# Mutating a nanobody against Gar1

Our target is the H/ACA RNA-protein complex protein Gar1, from Methanomassiliicoccales.

Target sequence: MPYGLVVLVEYLGVVETVSGEGRFVVKAESTPNVNDQIFNEKGTTIGIVKRIFGPVEGPYVTVSSQNGPVSGDLIGKKVFFRGESKHGKDKRRH

Starting nanobody sequence: QVQLVESGGGMVQPGGSLRLSCAASGFTLSDYDMAWVRRAPGKGPEWVSTIFYDDGATYYADSVKGRFTISRDNAKNTLYLQMNSLKPEDTALYYCARGNDSKTYLGVGDFAYWGQGTQVTVSS

Co-folded model of the target and the binder:
């Protein structure tokens, strides 16, 4: 990980709902990619992005839990993701 | 070839109901996430509702939640939008949209296929 790779951890948003099938939904303030890992505030991986849908501003993100059933205690918690790799000050080219 | 044909629009008074249909051909509707999107006069496209292919979960924009219901009839390969308690603000051209095979899509620009739309006009 150290040479030429910058790992960017970004705030995704707040968990809005949970489901009994090991999924939860985040009201997002930034846009991840499908299959991005989702982290809690302690940096623990708690799931993987499955879908991004809804409004262009403030989309919903569904996350599949890696830790089995999802507790309702997750509702209201902040979650984070790693964006695609970025290098130094360079922004995405486009 | 993939086609989506919307129908069921029309003129209704405030408080009225309409049911929109989207006939799909060239693919199995239940294999894809499906959405309704609308475009009001003078406004950009607005996401209305989505139904997920795998578990059938449904989601709605706040502006329509509790009034609109997305559903599908897989035997007829048709998507529906039941619209109740219609308001003048619901006046728009309504489109049926299909998701991509594998990737996340955030709005109207991210859906792979669209119909031509059906007009809904709510006025007294």
């Amino acid at each position: 990980m150290p040479y030429g790779l910058v790992v960017l951890v970004e705030y995704l948003g707040v968990v809005e709902t949970v489901s009994g099938e090991g999924r939860f939904v985040v009201k997002a303030e930034s846009t991840p990619n499908v299959n991005d890992q989702i982290f809690n505030e302690k940096g623990t991986t708690i799931g993987i992005v499955k879908r991004i849908f809804g409004p262009v501003e403030g989309p919903y993100v569904t996350v599949s839990s890696q830790n089995g059933p999802v507790s309702g205690d997750l509702i209201g918690k902040k979650v984070f993701f790693r964006g695609e790799s970025k290098h130094g000050k360079d922004k995405r080219r486009h | 070839q993939v086609q989506l044909v919307e129908s069921g629009g029309g003129m209704v008074q405030p408080g009225g109901s309409l049911r929109l249909s989207c006939a799909a051909s060239g693919f199995t509707l239940s294999d894809y996430d499906m959405a309704w999107v609308r475009r009001a006069p003078g406004k950009g496209p607005e996401w209305v509702s989505t139904i997920f292919y795998d578990d059938g979960a449904t989601y709605y924009a706040d502006s329509v939640k509790g009034r609109f219901t997305i559903s599908r009839d897989n035997a007829k390969n048709t998507l529906y939008l039941q619209m109740n308690s219609l308001k003048p603000e619901d006046t728009a051209l309504y489109y049926c949209a299909r998701g991509n095979d594998s990737k996340t899509y955030l709005g109207v620009g991210d859906f792979a296929y669209w119909g031509q739309g059906t007009q809904v006009t709510v006025s007294s």

Every structure and binding outcome we discuss is a computational prediction, not a measurement.

## G107H

We begin in the binder's CDR3, where G107 brushes target G54 and V56, and put in histidine. The predicted stability of the complex hardly changes, so the starting design remains our baseline. H107 only grazes target I52 and G54, which suggests there is room for a side chain but little for this one to grip.

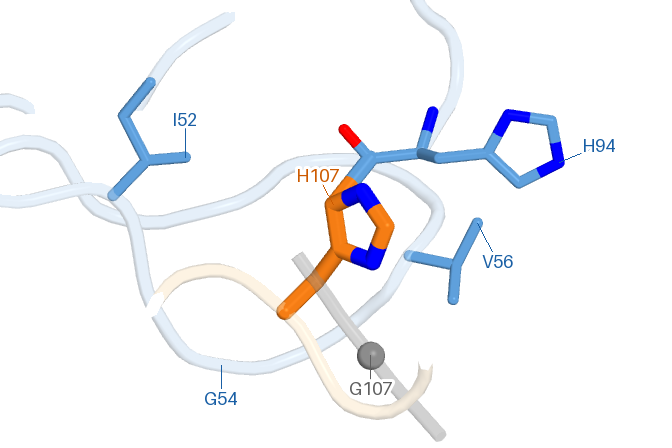
G107H near target I52, G54 and V56, with the old side chain gray, the new one orange and target residues blue. The close-ups each come from a single predicted structure, whose polar contacts are dashed; the discussion ignores those that don't recur across predictions.

## D54R+G107S

Next, D54 in CDR2, which forms salt bridges with target R23 and R51, becomes arginine, while the lightly engaged G107 becomes serine. The pair is predicted to destabilize the complex severely, and the binder cannot be placed reliably. Repulsion among arginines is a natural suspect, though we cannot separate the mutations.

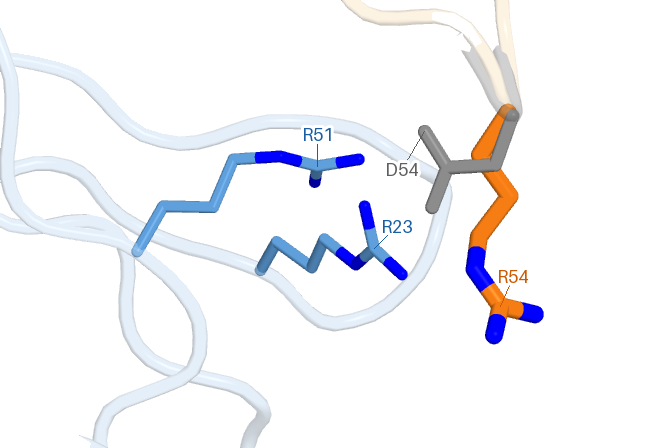
D54R, laid onto the baseline's pose, beside target R23 and R51.

## F52L+L106I

Now we exchange hydrophobic residues. In CDR2, F52 rests against target R51, F53 and T62; in CDR3, L106 meets target I52 and P59.

Predicted stability stays about level, and we keep the baseline. L52 retains only target F53, and I106 contacts target I52 and V56. Binder T50 replaces binder W47 against target F53, while binder Y59 reaches target Y60. Gains and losses may simply cancel.

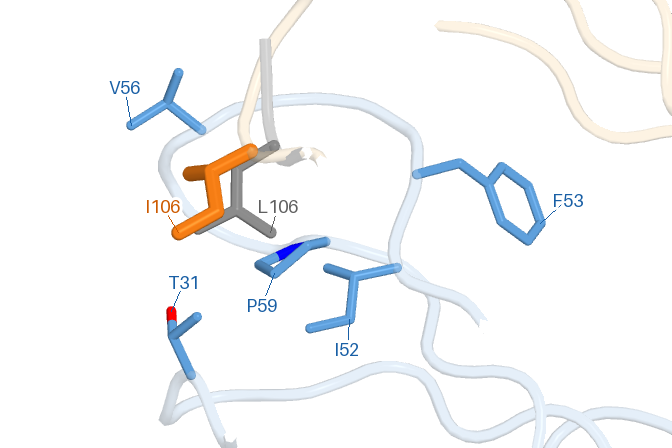
L106I among target I52, F53, V56 and P59.

## Y59L

Y59, in CDR2, lies against target V25 and F53. What happens with leucine here? This mutation is predicted to destabilize the complex greatly, leaving no dependable binding arrangement. Perhaps a short, branched side chain covers these strand residues less well than tyrosine does.

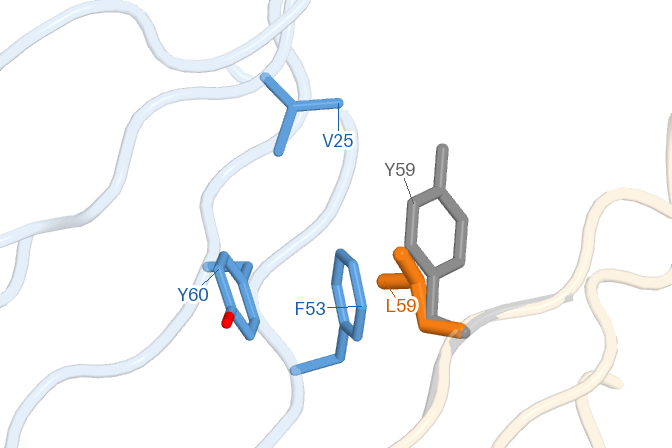
Y59L, laid onto the baseline's pose, with target V25, F53 and Y60.

## D54I

Back at binder D54, we replace the partner of target R23 and R51 with isoleucine. The result is a large predicted destabilization, with no trustworthy placement of the binder. Since this mutation comes alone and adds no positive charge, losing the salt bridges is a plausible cause.

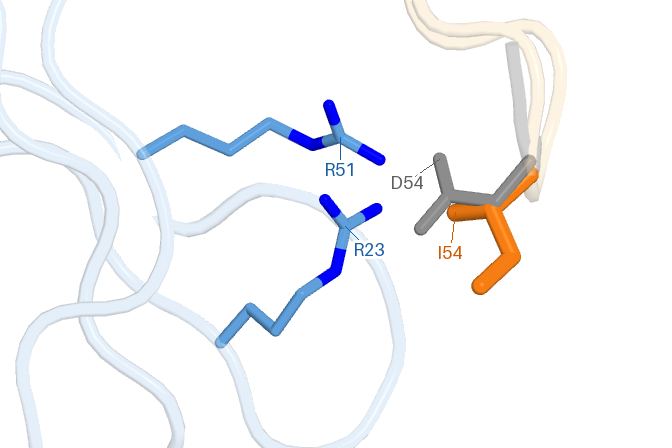
D54I next to target R23 and R51.

## F52S+T104I

Here serine replaces the binder's F52 ring, which contacts target R51, F53 and T62. In CDR3, isoleucine replaces T104, which leans on target I52.

Together they are predicted to destabilize the complex. S52 merely skims target R51. I104 meets target V34 and forms a backbone hydrogen bond with target I52, while binder T50 and L106 settle against target F53. Those additions may not repay the loss of the ring.

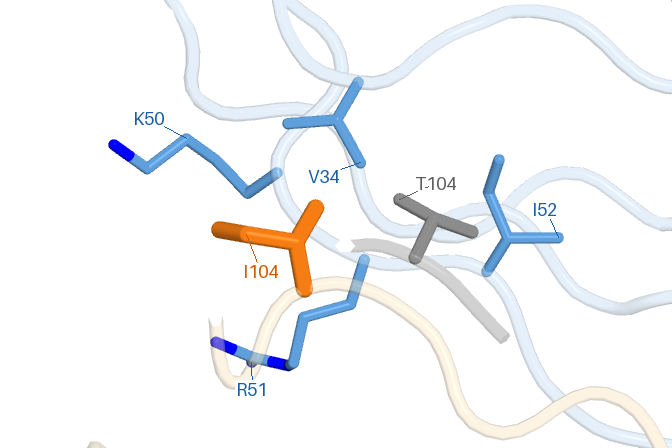
T104I with target V34, K50, R51 and I52.

## L106V

Suppose we shorten binder L106, the neighbor of target I52 and P59, to valine. The complex is predicted to be about as stable as before, and the baseline stands. V106 keeps both partners and adds target V56, so this spot seems to accept several aliphatic shapes.

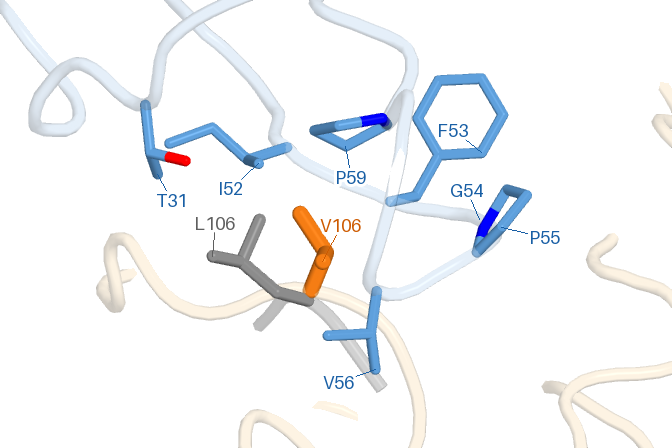
L106V beside target I52, V56, P59 and their neighbors.

## Y59M+T104Y

This design puts methionine at binder Y59, over target V25 and F53, and tyrosine at binder T104, beside target I52. We get a predicted destabilization.

M59 keeps the same partners, while Y104 contacts target V34 instead. Target E16 gains a salt bridge with binder K65 but also has the negative binder D62 nearby. That repulsion, the missing ring at 59 or the bulk at 104 could each contribute.

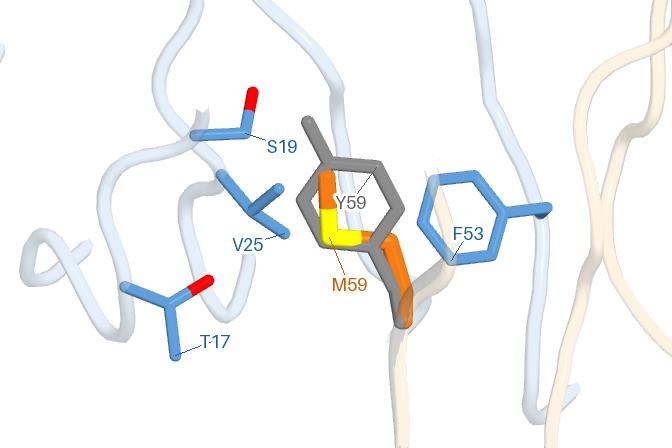
Y59M with target T17, S19, V25 and F53, the old binder laid onto the new pose.

## Y59L+K103L

We revisit leucine at binder Y59, against target V25 and F53, and add another at CDR3's K103, which grazes target V34. The combination is predicted to destabilize the complex, though less than Y59L alone.

L59 contacts target V25, F53 and Y60. L103 lies against target R51, and backbone hydrogen bonds join it to target I52 and binder Y105 to target G54. Binder D62 and K65 form salt bridges with target K27 and E16, respectively. K103L thus appears to compensate partly, perhaps by anchoring CDR3.

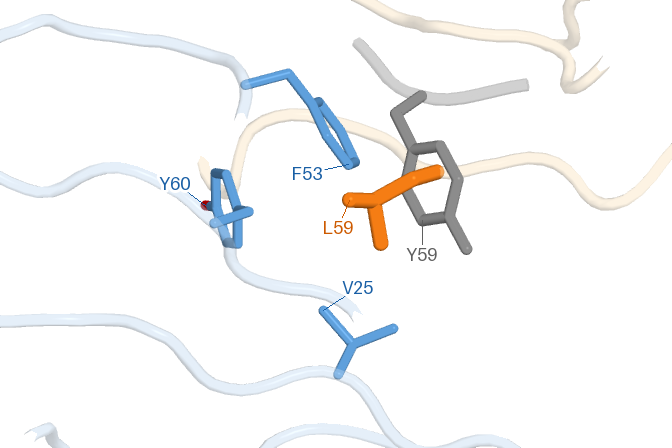
Y59L among target V25, F53 and Y60.

## Y105F

In CDR3, Y105 makes a backbone hydrogen bond with target I52. Phenylalanine removes just its hydroxyl. This is predicted to stabilize the complex greatly, and Y105F becomes our baseline.

The binder shifts, and F105 keeps the backbone bond while nestling against target F53. Binder T50, Y59 and T104 gain contacts with target F53, Y60 and R51, respectively. Binder D33 loses its packing against target R51, though their salt bridge stays, and binder L106 leaves target I52. A less polar ring probably suits this hydrophobic patch, letting the interface reseat.

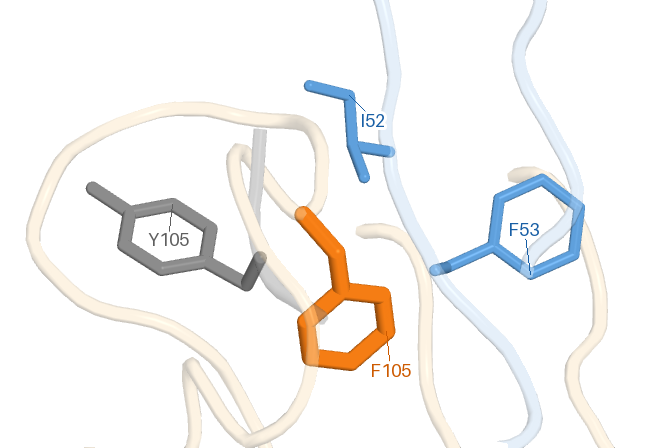
Y105F with target I52 and F53, the old binder laid onto the new pose.

## Y53N+T104V

Carrying F105 forward, we change CDR2's Y53, which brushes target R51, and CDR3's T104, which now rests on that arginine. These mutations are predicted to destabilize the complex sharply.

The binder moves again. N53 hydrogen-bonds to target R51, and V104 meets target I52. Binder K103 takes over G107's backbone bond to target I52 but presses against the similarly charged R51. Binder Y59 and L106 lose target Y60 and V34, respectively. Repulsion and a displaced CDR3 may outweigh the gains.

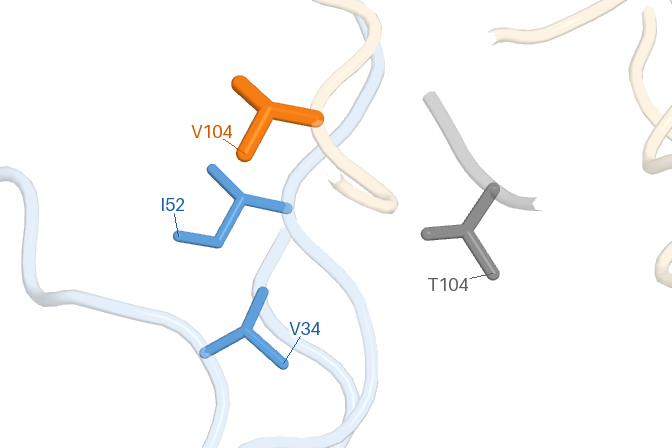
T104V with target V34 and I52, the old binder laid onto the new pose.

## D33E+Y59F

In CDR1, we lengthen D33, a salt-bridge partner of target R51. We also remove the hydroxyl from binder Y59, which in this baseline hydrogen-bonds to target T17 and contacts target V25, F53 and Y60.

The prediction is a strongly destabilized complex. E33 keeps its bridge and lies against R51, and binder K65 pairs with target E16. But F59 loses target T17 and Y60, and binder T104 and V108 lose target R51 and P59, respectively. The hydroxyl may matter, or the longer acid may disturb CDR3.

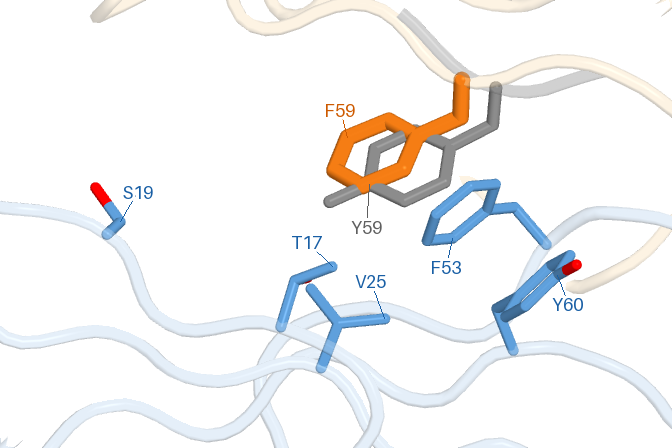
Y59F near target T17, V25, F53 and Y60.

## D54Y

Now tyrosine replaces binder D54 opposite its salt-bridge partners, target R23 and R51. This is predicted to destabilize the complex heavily, and no reliable arrangement emerges. Aromatic rings can stack on arginines, but that apparently cannot substitute for the negative charge here.

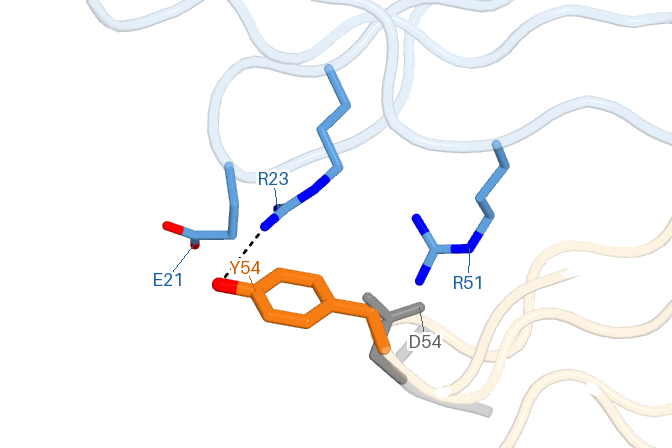
D54Y beside target E21, R23 and R51.

## D54K+Y59F

Next we put lysine at binder D54, facing target R23 and R51, and phenylalanine at binder Y59, facing target T17, V25, F53 and Y60. A large destabilization is predicted, with the binder's position uncertain. Charge reversal would fit our other results at 54, although the missing hydroxyl may contribute.

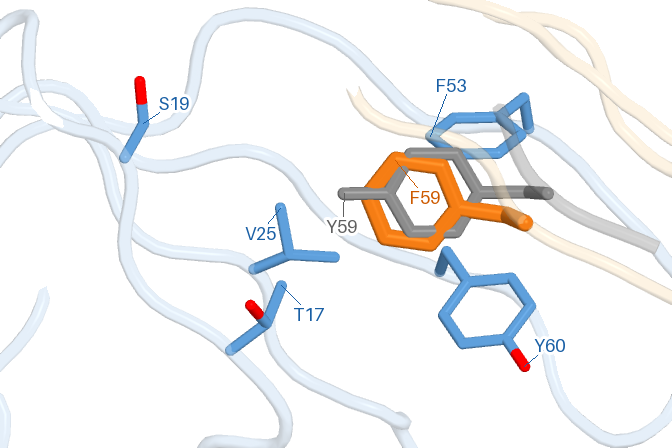
Y59F with target T17, S19, V25, F53 and Y60.

## T104G+L106A

Let us trim CDR3, where T104 contacts target R51 and L106 contacts target V34. Doing so is predicted to destabilize the complex greatly.

G104 only skims target V34 and K50, and A106 scarcely reaches target I52. Binder D33 and F105 gain packing against target R51 and I52, but binder Y59 and V108 lose target Y60 and P59. Less buried surface and a floppier loop are both plausible costs.

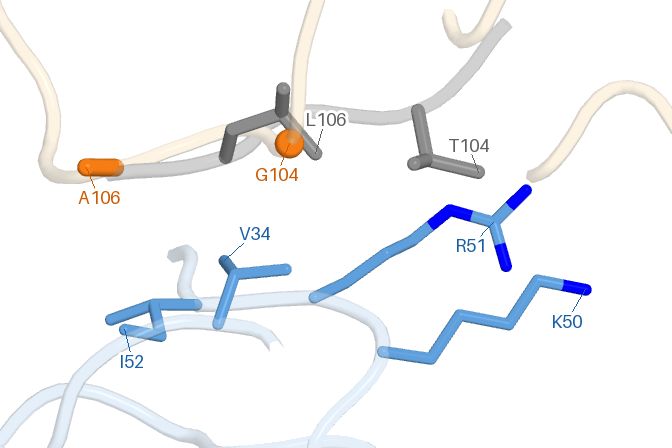
T104G+L106A near target V34, K50, R51 and I52.

## F52I+Y59N

Here we replace two CDR2 rings: F52, against target R51, F53 and T62, and Y59, against target T17, V25, F53 and Y60. The design is predicted to destabilize the complex severely, and its placement is too uncertain to read contacts. Both rings help cover target F53, so removing them together may leave it poorly buried.

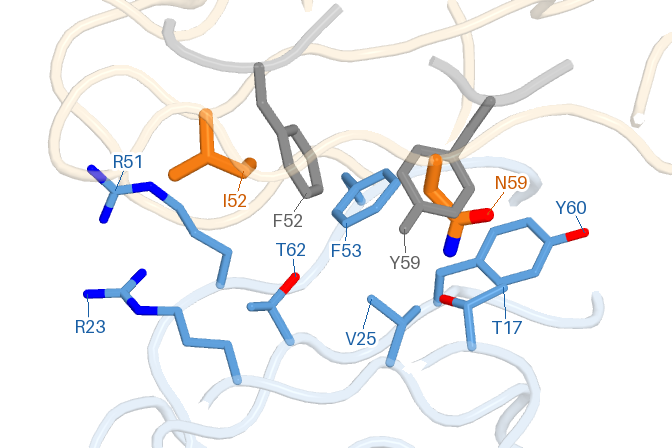
F52I+Y59N with target T17, V25, R51, F53, Y60 and T62.

## G99P+N100D

G99 and N100 sit in CDR3, and neither touches the target consistently. We make them proline and aspartate. The pair is predicted to stabilize the complex, so both join the baseline.

Neither new residue has a steady target partner, and binder Y59 loses target Y60, so the contacts do not explain the gain. Proline might stiffen the loop, or aspartate might improve its charge balance, but neither is tested alone.

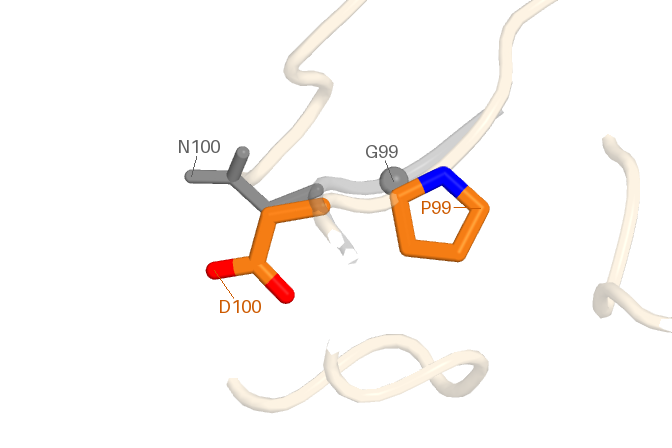
G99P+N100D, with no target residue close enough to be drawn.

## Y105F+G99P+N100D

Our best design overall carries these three mutations, which together are predicted to stabilize the complex greatly relative to the start. Its interface is modelled with confidence.

Final sequence: QVQLVESGGGMVQPGGSLRLSCAASGFTLSDYDMAWVRRAPGKGPEWVSTIFYDDGATYYADSVKGRFTISRDNAKNTLYLQMNSLKPEDTALYYCARPDDSKTFLGVGDFAYWGQGTQVTVSS

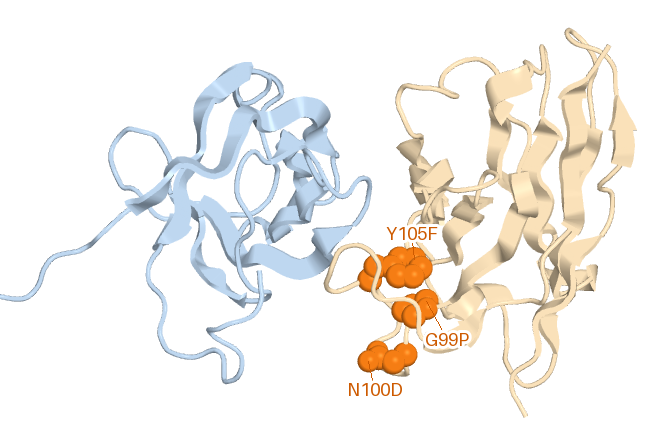
The whole final complex, with the target pale blue, the binder pale orange and side chains that differ from the start as orange spheres.

So what does Gar1 want from a binder? The predictions favor largely hydrophobic cover around target F53, supplied by binder W47, T50, F52, Y59 and V108, with W47 and V108 extending over the neighboring loop. Tyrosine is preferred at binder position 59, while 52 accepts leucine, at least alongside L106I.

They also favor acids opposite the target's arginines: binder D33 facing R51, D55 facing R23, and D54 bridging both. Binder K65 adds a positive partner for target E16.

In CDR3, the favored design bonds the backbones of F105 and G107 to target I52. Phenylalanine over tyrosine at 105 is the clearest single gain, although its packing against target F53 is not evident in the final model. T104 rests on target R51 and L106 on target V34, with proline and aspartate favored as a pair at 99 and 100.

The predictions argue against removing the charge at binder position 54, replacing Y59, or trimming 104 and 106 together. They also caution us against judging by new contacts alone, since several designs gain hydrogen bonds or salt bridges and are still predicted to destabilize the complex.